# Designing a nanobody against the C-lysozyme inhibitor from Alcaligenaceae

The surface that this nanobody covers on the Alcaligenaceae C-lysozyme inhibitor is built from several loops, neighbouring strands and the end of the chain. It mixes aromatic and aliphatic side chains with charged ones. The structures, and every call on whether binding rises, falls or holds, are computed rather than measured.

Target sequence: MNKAFQISILALSTLLTAPATAAEIDGKNITEAAGADNALAAEFQRIMKPITPDAPWVESFGVTTTPEIEAVGGKVYDVYRGCKPNDCPTEVYVLLYDRENNKFVSGAFIRSQFKDLTLTESAITWLGDTNTVRAGAIGKHLY

Starting nanobody (VHH): EVQLVESGGGVVQPGGSLRLSCVASRIPVALFRMAWYRQTPGNQRDWLATINILGNQYYADSVKGRFTVSRDNAKNTVYLQMNSLRPEDTALYYCRDEFSRYWGQGTLVTVSS

Predicted structure:
């Protein structure tokens, strides 16, 4: 038998360190992900800081969904979306999370007004380092 | 509580068409992002299409040009029109609003000669 398989212990150790970190947030909404990853939780508080004074519900993540995936400019992001409890259509955040660097890079918070189920006004606050390409990707999830 | 009921699945030959329906209760579909997913055994659910509150439509590359998402606000229903069906489109199909924590039973589509 080839002794090269015994040397694989070093390669296996390398593989174990990388995949285990990525798997901790897979398939989790932001509330669950923040519970599993303190760095993600801290990053959320950082990027949402401009919003919190006027929309304190964001500190508890609101009503959240399973993250979607966006490929933007050759990089893949987790897209976390949350909304205001009991008033979900009117206040929504969308955030792009970079797993490799453990950062919320870009995002938006949108307030919307409706009359008889018709959208009449929206106000967007852009968050983090949001260039026009990432803003376009975020926009797909705002509405 | 919100309920979404998928229907319209069935058996069709390659190249055929089907229209799936998703009837919502307790939310107006006009105010929510609504999406279609599918799942084959042993795999995660794949996103296919989204219609947002402005009526803009977004598609996965695998279905773009063949599938069309739409909605009828008066019937509180979201549709997935599937054309040019292929054997790899065989799956259990689900609709979902942005706040669903649970997947329903879905509707089965089988594309087979």
């Amino acid at each position: 038998m080839n002794k090269a398989f015994q040397i694989s212990i070093l390669a296996l150790s390398t593989l174990l360190t990388a995949p285990a970190t990525a798997a901790e947030i897979d398939g989790k909404n932001i509330t669950e992900a923040a519970g599993a990853d303190n760095a993600l939780a801290a990053e959320f508080q950082r990027i949402m800081k401009p919003i919190t004074p006027d929309a304190p519900w964001v500190e508890s993540f609101g009503v959240t969904t399973t993250p979607e995936i966006e490929a933007v400019g050759g990089k893949v992001y987790d897209v976390y979306r949350g909304c205001k409890p009991n008033d979900c259509p009117t206040e929504v955040y969308v955030l792009l999370y970079d797993r490799e660097n453990n950062k919320f890079v870009s995002g938006a918070f949108i307030r919307s007004q409706f009359k008889d189920l018709t959208l009449t006004e929206s106000a967007i606050t852009w968050l983090g380092d949001t260039n026009t390409v990432r803003a376009g990707a975020i926009g797909k999830h705002l509405y | 509580e919100v309920q979404l009921v998928e229907s319209g699945g069935g058996v069709v030959q390659p190249g055929g068409s089907l229209r799936l329906s998703c009837v919502a209760s307790r939310i107006p579909v006009a105010l929510f992002r609504m999406a279609w997913y599918r799942q084959t055994p042993g795999n995660q659910r794949d996103w296919l299409a989204t219609i947002n509150i402005l009526g803009n439509q977004y598609y996965a590359d695998s279905v773009k040009g063949r599938f069309t998402v739409s909605r009828d606000n008066a019937k509180n229903t979201v549709y997935l029109q599937m054309n040019s069906l292929r054997p790899e489109d065989t799956a259990l199909y689900y609709c979902r609003d942005e706040f669903s924590r649970y997947w329903g039973q879905g509707t089965l589509v089988t594309v087979s000669s």

Numbering runs sequentially along each chain, with no antibody scheme. Each step makes substitutions in the parent sequence, meaning the best design so far, and is compared with it.

## 1. Leu31Phe and Leu54Tyr

Binder Leu31, in CDR1, rests against target Pro89, Phe114 and Leu117, while Leu54, in CDR2, touches target Tyr143. A quick computational pass suggests that swapping both for aromatics hurts binding badly. The variant cannot be placed reliably and is dropped. The rings may be too bulky for these sites.

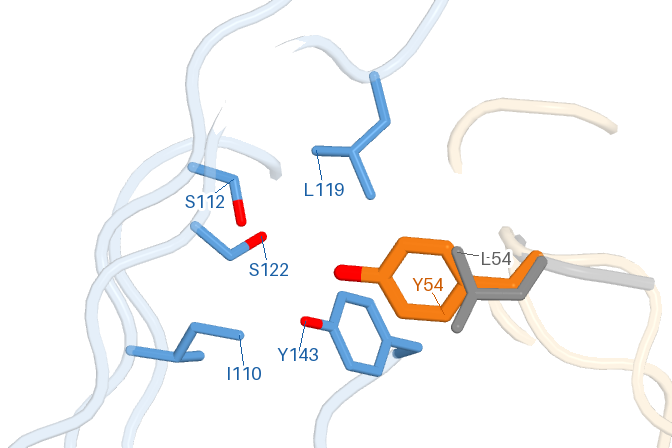
Leu54Tyr overlaid on the parent pose near target Leu119 and Tyr143, with the old side chain gray, the new one orange and target residues blue. Dashes in these pictures mark polar contacts in a single prediction; the text counts only contacts that most of the models share.

## 2. Leu31Met and Arg33Trp

Leu31 sits on its nonpolar patch. Binder Arg33, also in CDR1, forms a salt bridge with target Glu68 and touches Tyr143 and the like-charged Arg81. The prediction is a much worse binder, with no dependable model of the complex. Tryptophan cannot form the salt bridge, which may be part of the cost.

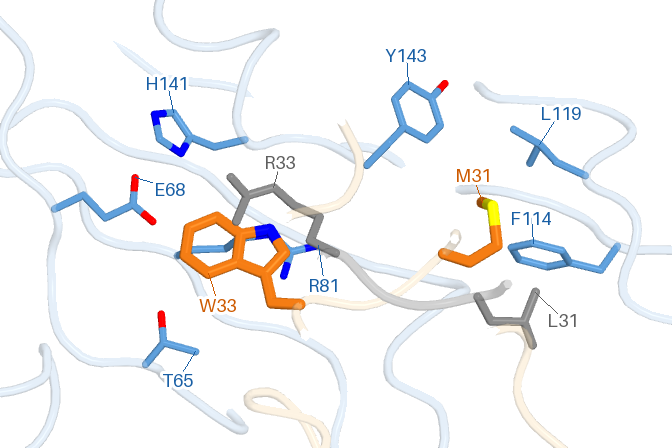
Arg33Trp and Leu31Met with target Glu68, Arg81, Phe114 and Tyr143.

## 3. Arg33Met and Phe99Ile

Arg33 lies between target Glu68 and Arg81, and binder Phe99, in CDR3, covers target Val63, Cys83 and Cys88. The two substitutions leave the predicted hold on the target far looser. No trustworthy pose emerges. Losing a charged group and a broad ring together probably removes too much.

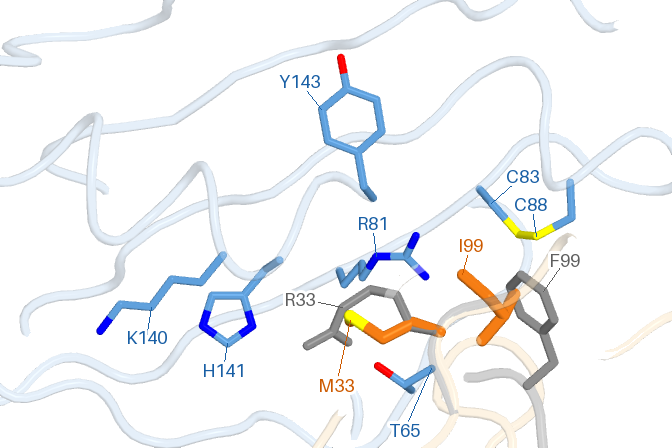
Phe99Ile and Arg33Met overlaid on the parent pose, with target Arg81, Cys83, Cys88 and Tyr143.

## 4. Phe32Trp and Arg33Trp

Binder Phe32, in CDR1, leans on target Pro89, next to Arg33 and its salt bridge to Glu68. In the models, this pair seems to hurt binding severely. The binder's placement is uncertain. Adjacent tryptophans could crowd the loop, and the polar end of the arginine is lost again.

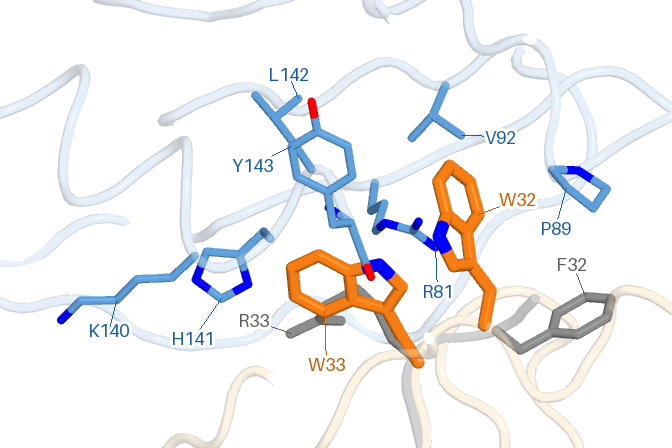
Arg33Trp and Phe32Trp overlaid on the parent pose, with target Arg81, Pro89 and Tyr143.

## 5. Asn52Arg and Leu54Val

Binder Asn52 and Leu54, both in CDR2, lie against target Tyr143. The computed result is a worse binder, again without a reliable pose. Arginine would bring a long, positive side chain near target Lys140, and valine has less reach than leucine. Either might be responsible.

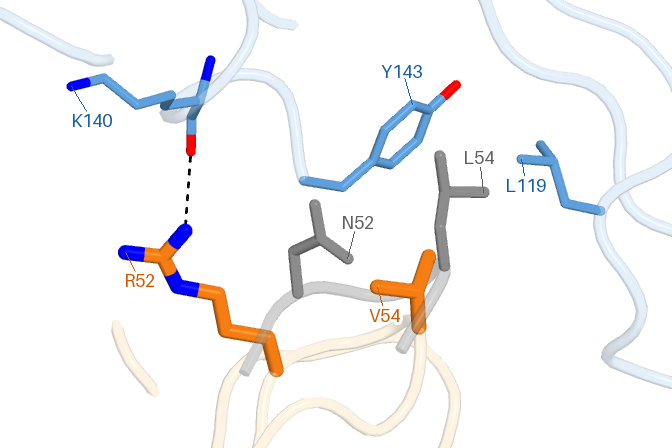
Asn52Arg and Leu54Val with target Leu119, Lys140 and Tyr143.

## 6. Leu31Met and Leu54Ala

Binder Leu31 meets target Pro89, Phe114 and Leu117, and Leu54 meets Tyr143. Replacing them leaves the modelled grip much looser, and the complex is too uncertain to read. Alanine gives up most of leucine's nonpolar surface, but methionine at 31, also present in step 2, could share the blame.

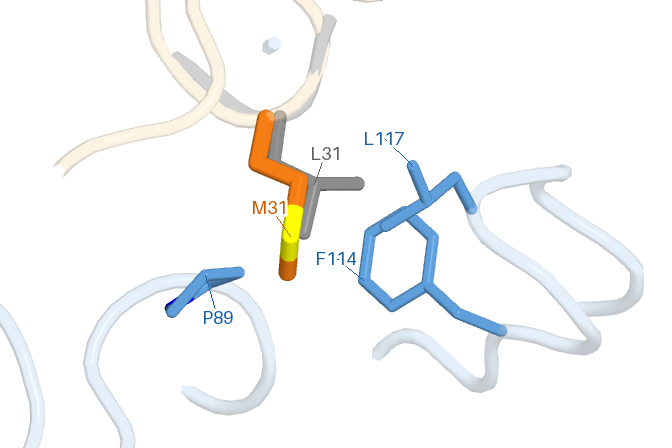
Leu31Met overlaid on the parent pose, with target Pro89, Phe114 and Leu117.

## 7. Arg33Glu and Leu54Glu

Binder Arg33 pairs with target Glu68 while sitting close to Arg81, and Leu54 lies against Tyr143. By computation, the two glutamates seem to damage binding heavily. No credible pose results, and the starting design remains the parent sequence. Glu33 might attract Arg81 but would repel Glu68, and Glu54 puts a charge on a nonpolar contact.

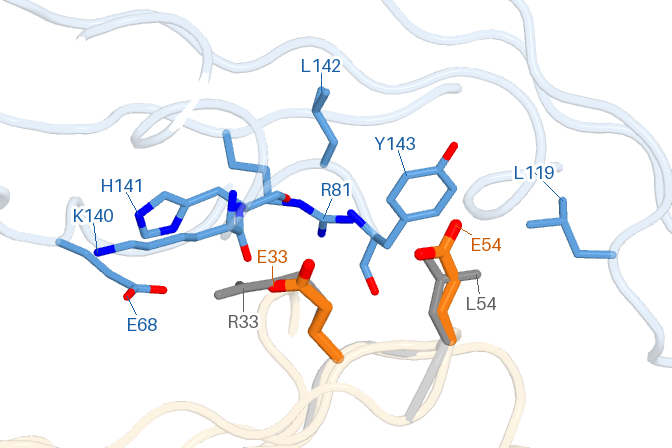
Arg33Glu and Leu54Glu overlaid on the parent pose, with target Glu68, Arg81 and Tyr143.

## 8. Tyr58Phe and Glu98Ser

Binder Tyr58, in CDR2, rests on target Lys140, and Glu98, in CDR3, forms a salt bridge with target Arg81. The prediction is a better binder, which becomes the parent sequence. Phe58 only grazes Lys140, and Ser98 hydrogen-bonds to Arg81. A small neutral partner may suit Arg81 because it is cheaper to strip of water than a carboxylate, though the gain could come from either substitution.

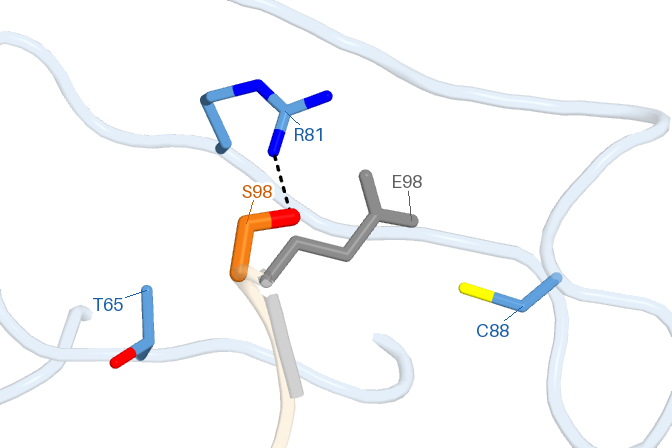
Glu98Ser with target Thr65, Arg81 and Cys88.

## 9. Phe99Trp and Arg101Pro

Binder Phe99 now contacts target Val63, Arg81, Gly82, Cys83 and Cys88, while Arg101, also in CDR3, has no lasting contact. The substitutions tighten the predicted hold, and both are carried forward.

Trp99 keeps Arg81, Gly82 and the cysteines, gives up Val63, and reaches Thr65 and Val92. Binder Phe32 loses a contact with Cys88. The larger ring plausibly covers this patch more fully. Pro101 makes no steady contact, but could contribute by stiffening the loop.

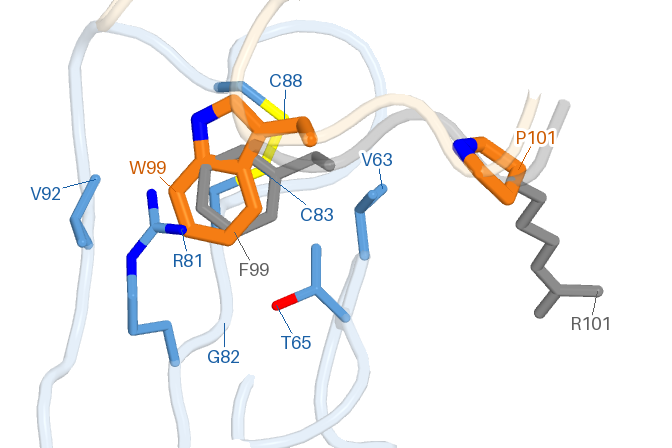
Phe99Trp and Arg101Pro with target Thr65, Arg81, Cys83, Cys88 and Val92.

## 10. Asn52Tyr and Ile53Met

Binder Asn52 touches target Tyr143. Its CDR2 neighbour Ile53 sits against Phe114 and Tyr143 and shares a backbone-to-backbone hydrogen bond with the latter. This pair seems, in the calculation, to hurt binding greatly. The variant has no dependable placement and is dropped. Longer side chains may keep the two backbones apart.

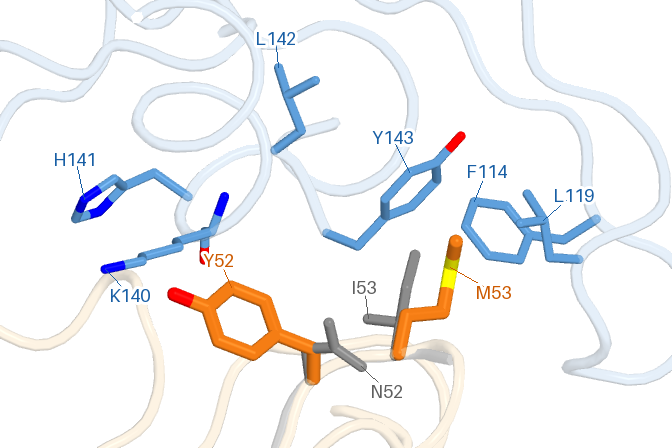
Ile53Met and Asn52Tyr overlaid on the parent pose, with target Phe114, Leu119 and Tyr143.

## 11. Phe58Ser and Trp99Ile

Binder Phe58 brushes target Lys140, and Trp99 spans the patch around Cys83 and Cys88. The model gives a worse binder.

Ser58 has no steady partner, Ile99 touches only Cys88, Pro89 and Val92, and the pose shifts. Binder Glu1 and Val2 pick up target Asn86 and Pro89, while Leu31 loses Pro89 and Leu117, and Asn52 loses Tyr143. Together with step 3, this suggests that a large ring at 99 helps anchor the binder.

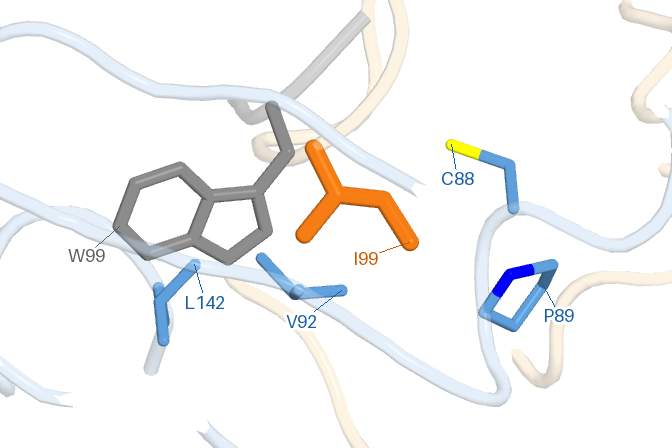
Trp99Ile, with the parent binder overlaid on the variant's pose, beside target Cys88, Pro89 and Val92.

## 12. Leu31Pro and Asn52Asp

Binder Leu31 contacts target Pro89, Phe114 and Leu117, and Asn52 contacts Tyr143. These substitutions loosen the computed hold. Pro31 keeps Pro89 and Phe114 but misses Leu117, Asp52 still touches Tyr143, and binder Ser98 loses its hydrogen bond to Arg81. Proline's short reach may matter, as may the new charge at 52.

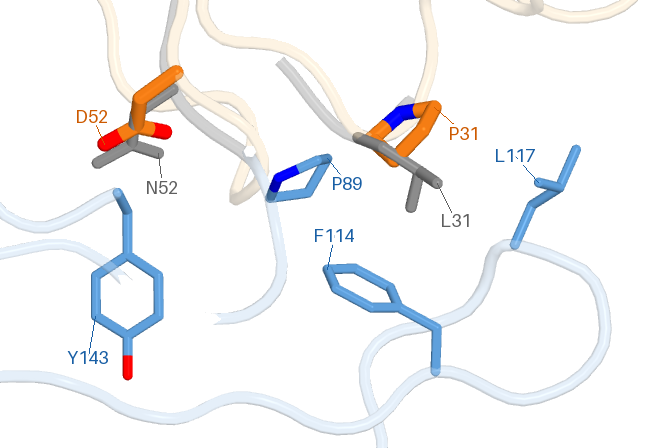
Leu31Pro and Asn52Asp with target Pro89, Phe114, Leu117 and Tyr143.

## 13. Leu31Lys and Phe32Tyr

Binder Leu31 and Phe32 both lie against target Pro89, with Leu31 extending to Phe114 and Leu117. A quick pass predicts that this pair helps binding, and the variant becomes the parent sequence.

Lys31 and Tyr32 keep the same partners, and binder Arg33 gains a hydrogen bond to the backbone of target Leu142. Lysine's hydrocarbon stem can presumably stand in for leucine while its charge stays exposed. The contacts do not reveal which substitution matters more.

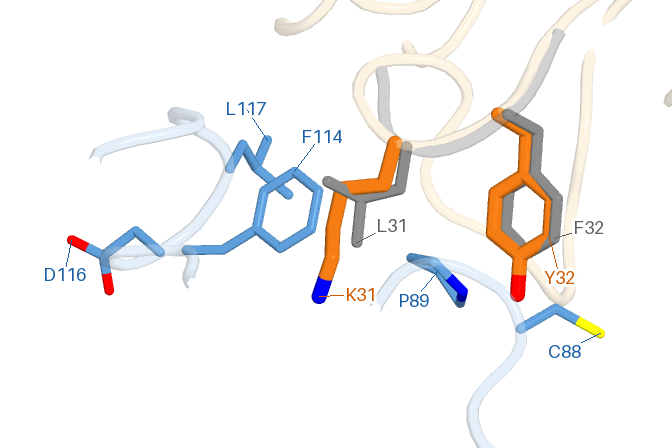
Leu31Lys and Phe32Tyr with target Pro89, Phe114, Asp116 and Leu117.

## 14. Ile53Val and Arg96Lys

Binder Ile53 touches target Phe114 and Tyr143, while Arg96, in CDR3, makes no steady contact. The prediction is essentially no change in binding, so the parent sequence stays. Val53 retains both contacts and the backbone hydrogen bond, Lys96 stays free of the target, and Trp99 regains target Val63. Valine shares isoleucine's branching near the backbone, which may be enough here.

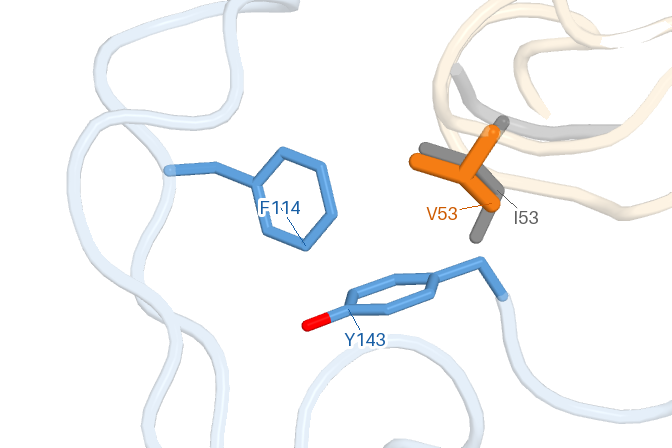
Ile53Val with target Phe114 and Tyr143.

## 15. Lys31Val and Ile53Leu

Binder Lys31 lies across target Pro89, Phe114 and Leu117, and Ile53 meets Phe114 and Tyr143. The substitutions leave the expected hold looser. Val31 keeps the same partners, and Leu53 keeps its own, including the backbone hydrogen bond, while adding target Leu119. The contacts do not explain the loss, and touching more of the target is evidently no guarantee of improvement.

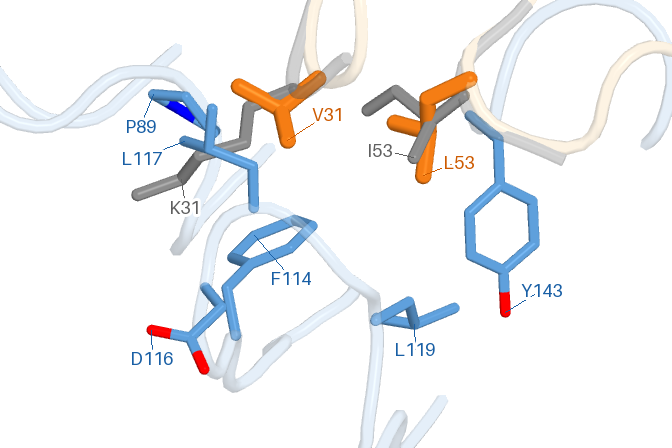
Lys31Val and Ile53Leu with target Pro89, Phe114, Leu117, Leu119 and Tyr143.

## 16. Ala30Phe and Tyr32Trp

In the binder's CDR1, Ala30 touches target Leu117 and Tyr32 touches Pro89. Enlarging both seems to hurt predicted binding sharply, and the complex cannot be modelled reliably. Crowding is a plausible cause. Trp32 also appears in step 4, but is never tested alone.

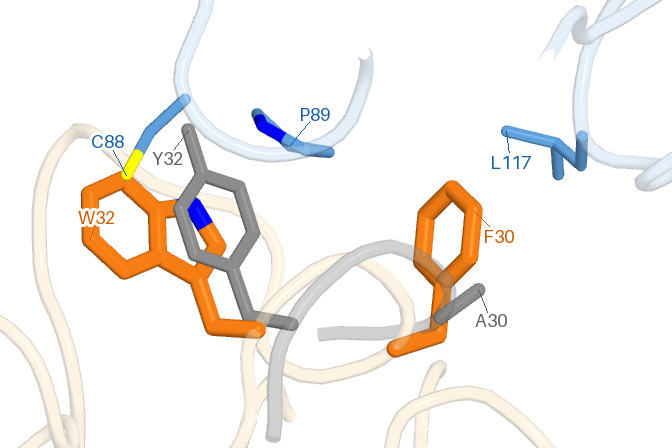
Ala30Phe and Tyr32Trp with target Cys88, Pro89 and Leu117.

## 17. Arg96Lys and Ser98Gly

Binder Arg96 has no regular partner on the target, and Ser98 hydrogen-bonds to target Arg81. The models show about the same binding, and the parent sequence is kept. Lys96 again makes no steady contact, while Gly98 bonds to Arg81 through its backbone. The serine hydroxyl therefore looks dispensable.

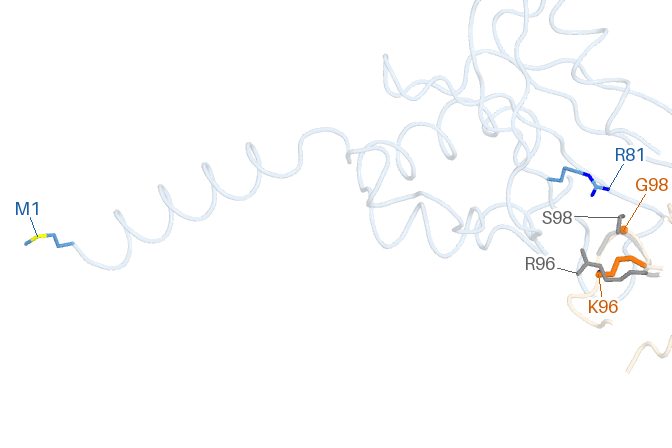
Ser98Gly and Arg96Lys with target Met1 and Arg81.

## The resulting design and what the target wants

The best design is the one from step 13, carrying Leu31Lys, Phe32Tyr, Tyr58Phe, Glu98Ser, Phe99Trp and Arg101Pro. It is predicted to bind far better than the starting nanobody, with moderate confidence in the modelled interface.

Final nanobody: EVQLVESGGGVVQPGGSLRLSCVASRIPVAKYRMAWYRQTPGNQRDWLATINILGNQFYADSVKGRFTVSRDNAKNTVYLQMNSLRPEDTALYYCRDSWSPYWGQGTLVTVSS

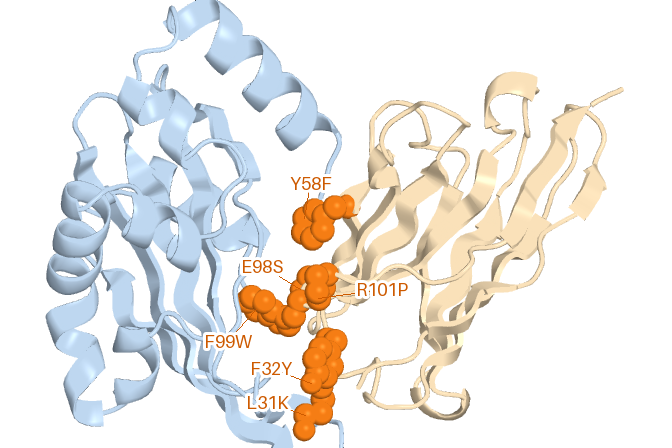
The whole final complex, with the target pale blue, the binder pale orange and the side chains that differ from the start as orange spheres.

In CDR3, the predictions favor a large aromatic at binder position 99, with tryptophan covering target Thr65, Arg81, Gly82, Cys83, Cys88 and Val92. Position 98 does well with a small neutral residue, serine or glycine, that hydrogen-bonds to Arg81.

In CDR1, they favor Lys31 and Tyr32 over target Pro89, with the lysine reaching Phe114 and Leu117, and Pro28 and Ala30 also touching Leu117. Arg33 is worth keeping, since every variant without it fares far worse. In the final model it no longer pairs with target Glu68, but bonds to the backbone of Lys140 and Leu142 and touches His141.

In CDR2, they favor Asn52 and Leu54 against target Tyr143, with isoleucine or valine at 53 touching Phe114 and bonding to the Tyr143 backbone. Positions 58, 96 and 101 offer little direct contact.

Substitutions are always tested in pairs, so single-position preferences remain inferences. With that caveat, the predictions argue against phenylalanine at 30 or 31, methionine, proline or valine at 31, tryptophan at 32, longer or charged side chains at 52, any of the tested replacements for Arg33 or Leu54, and shrinking position 99 to isoleucine.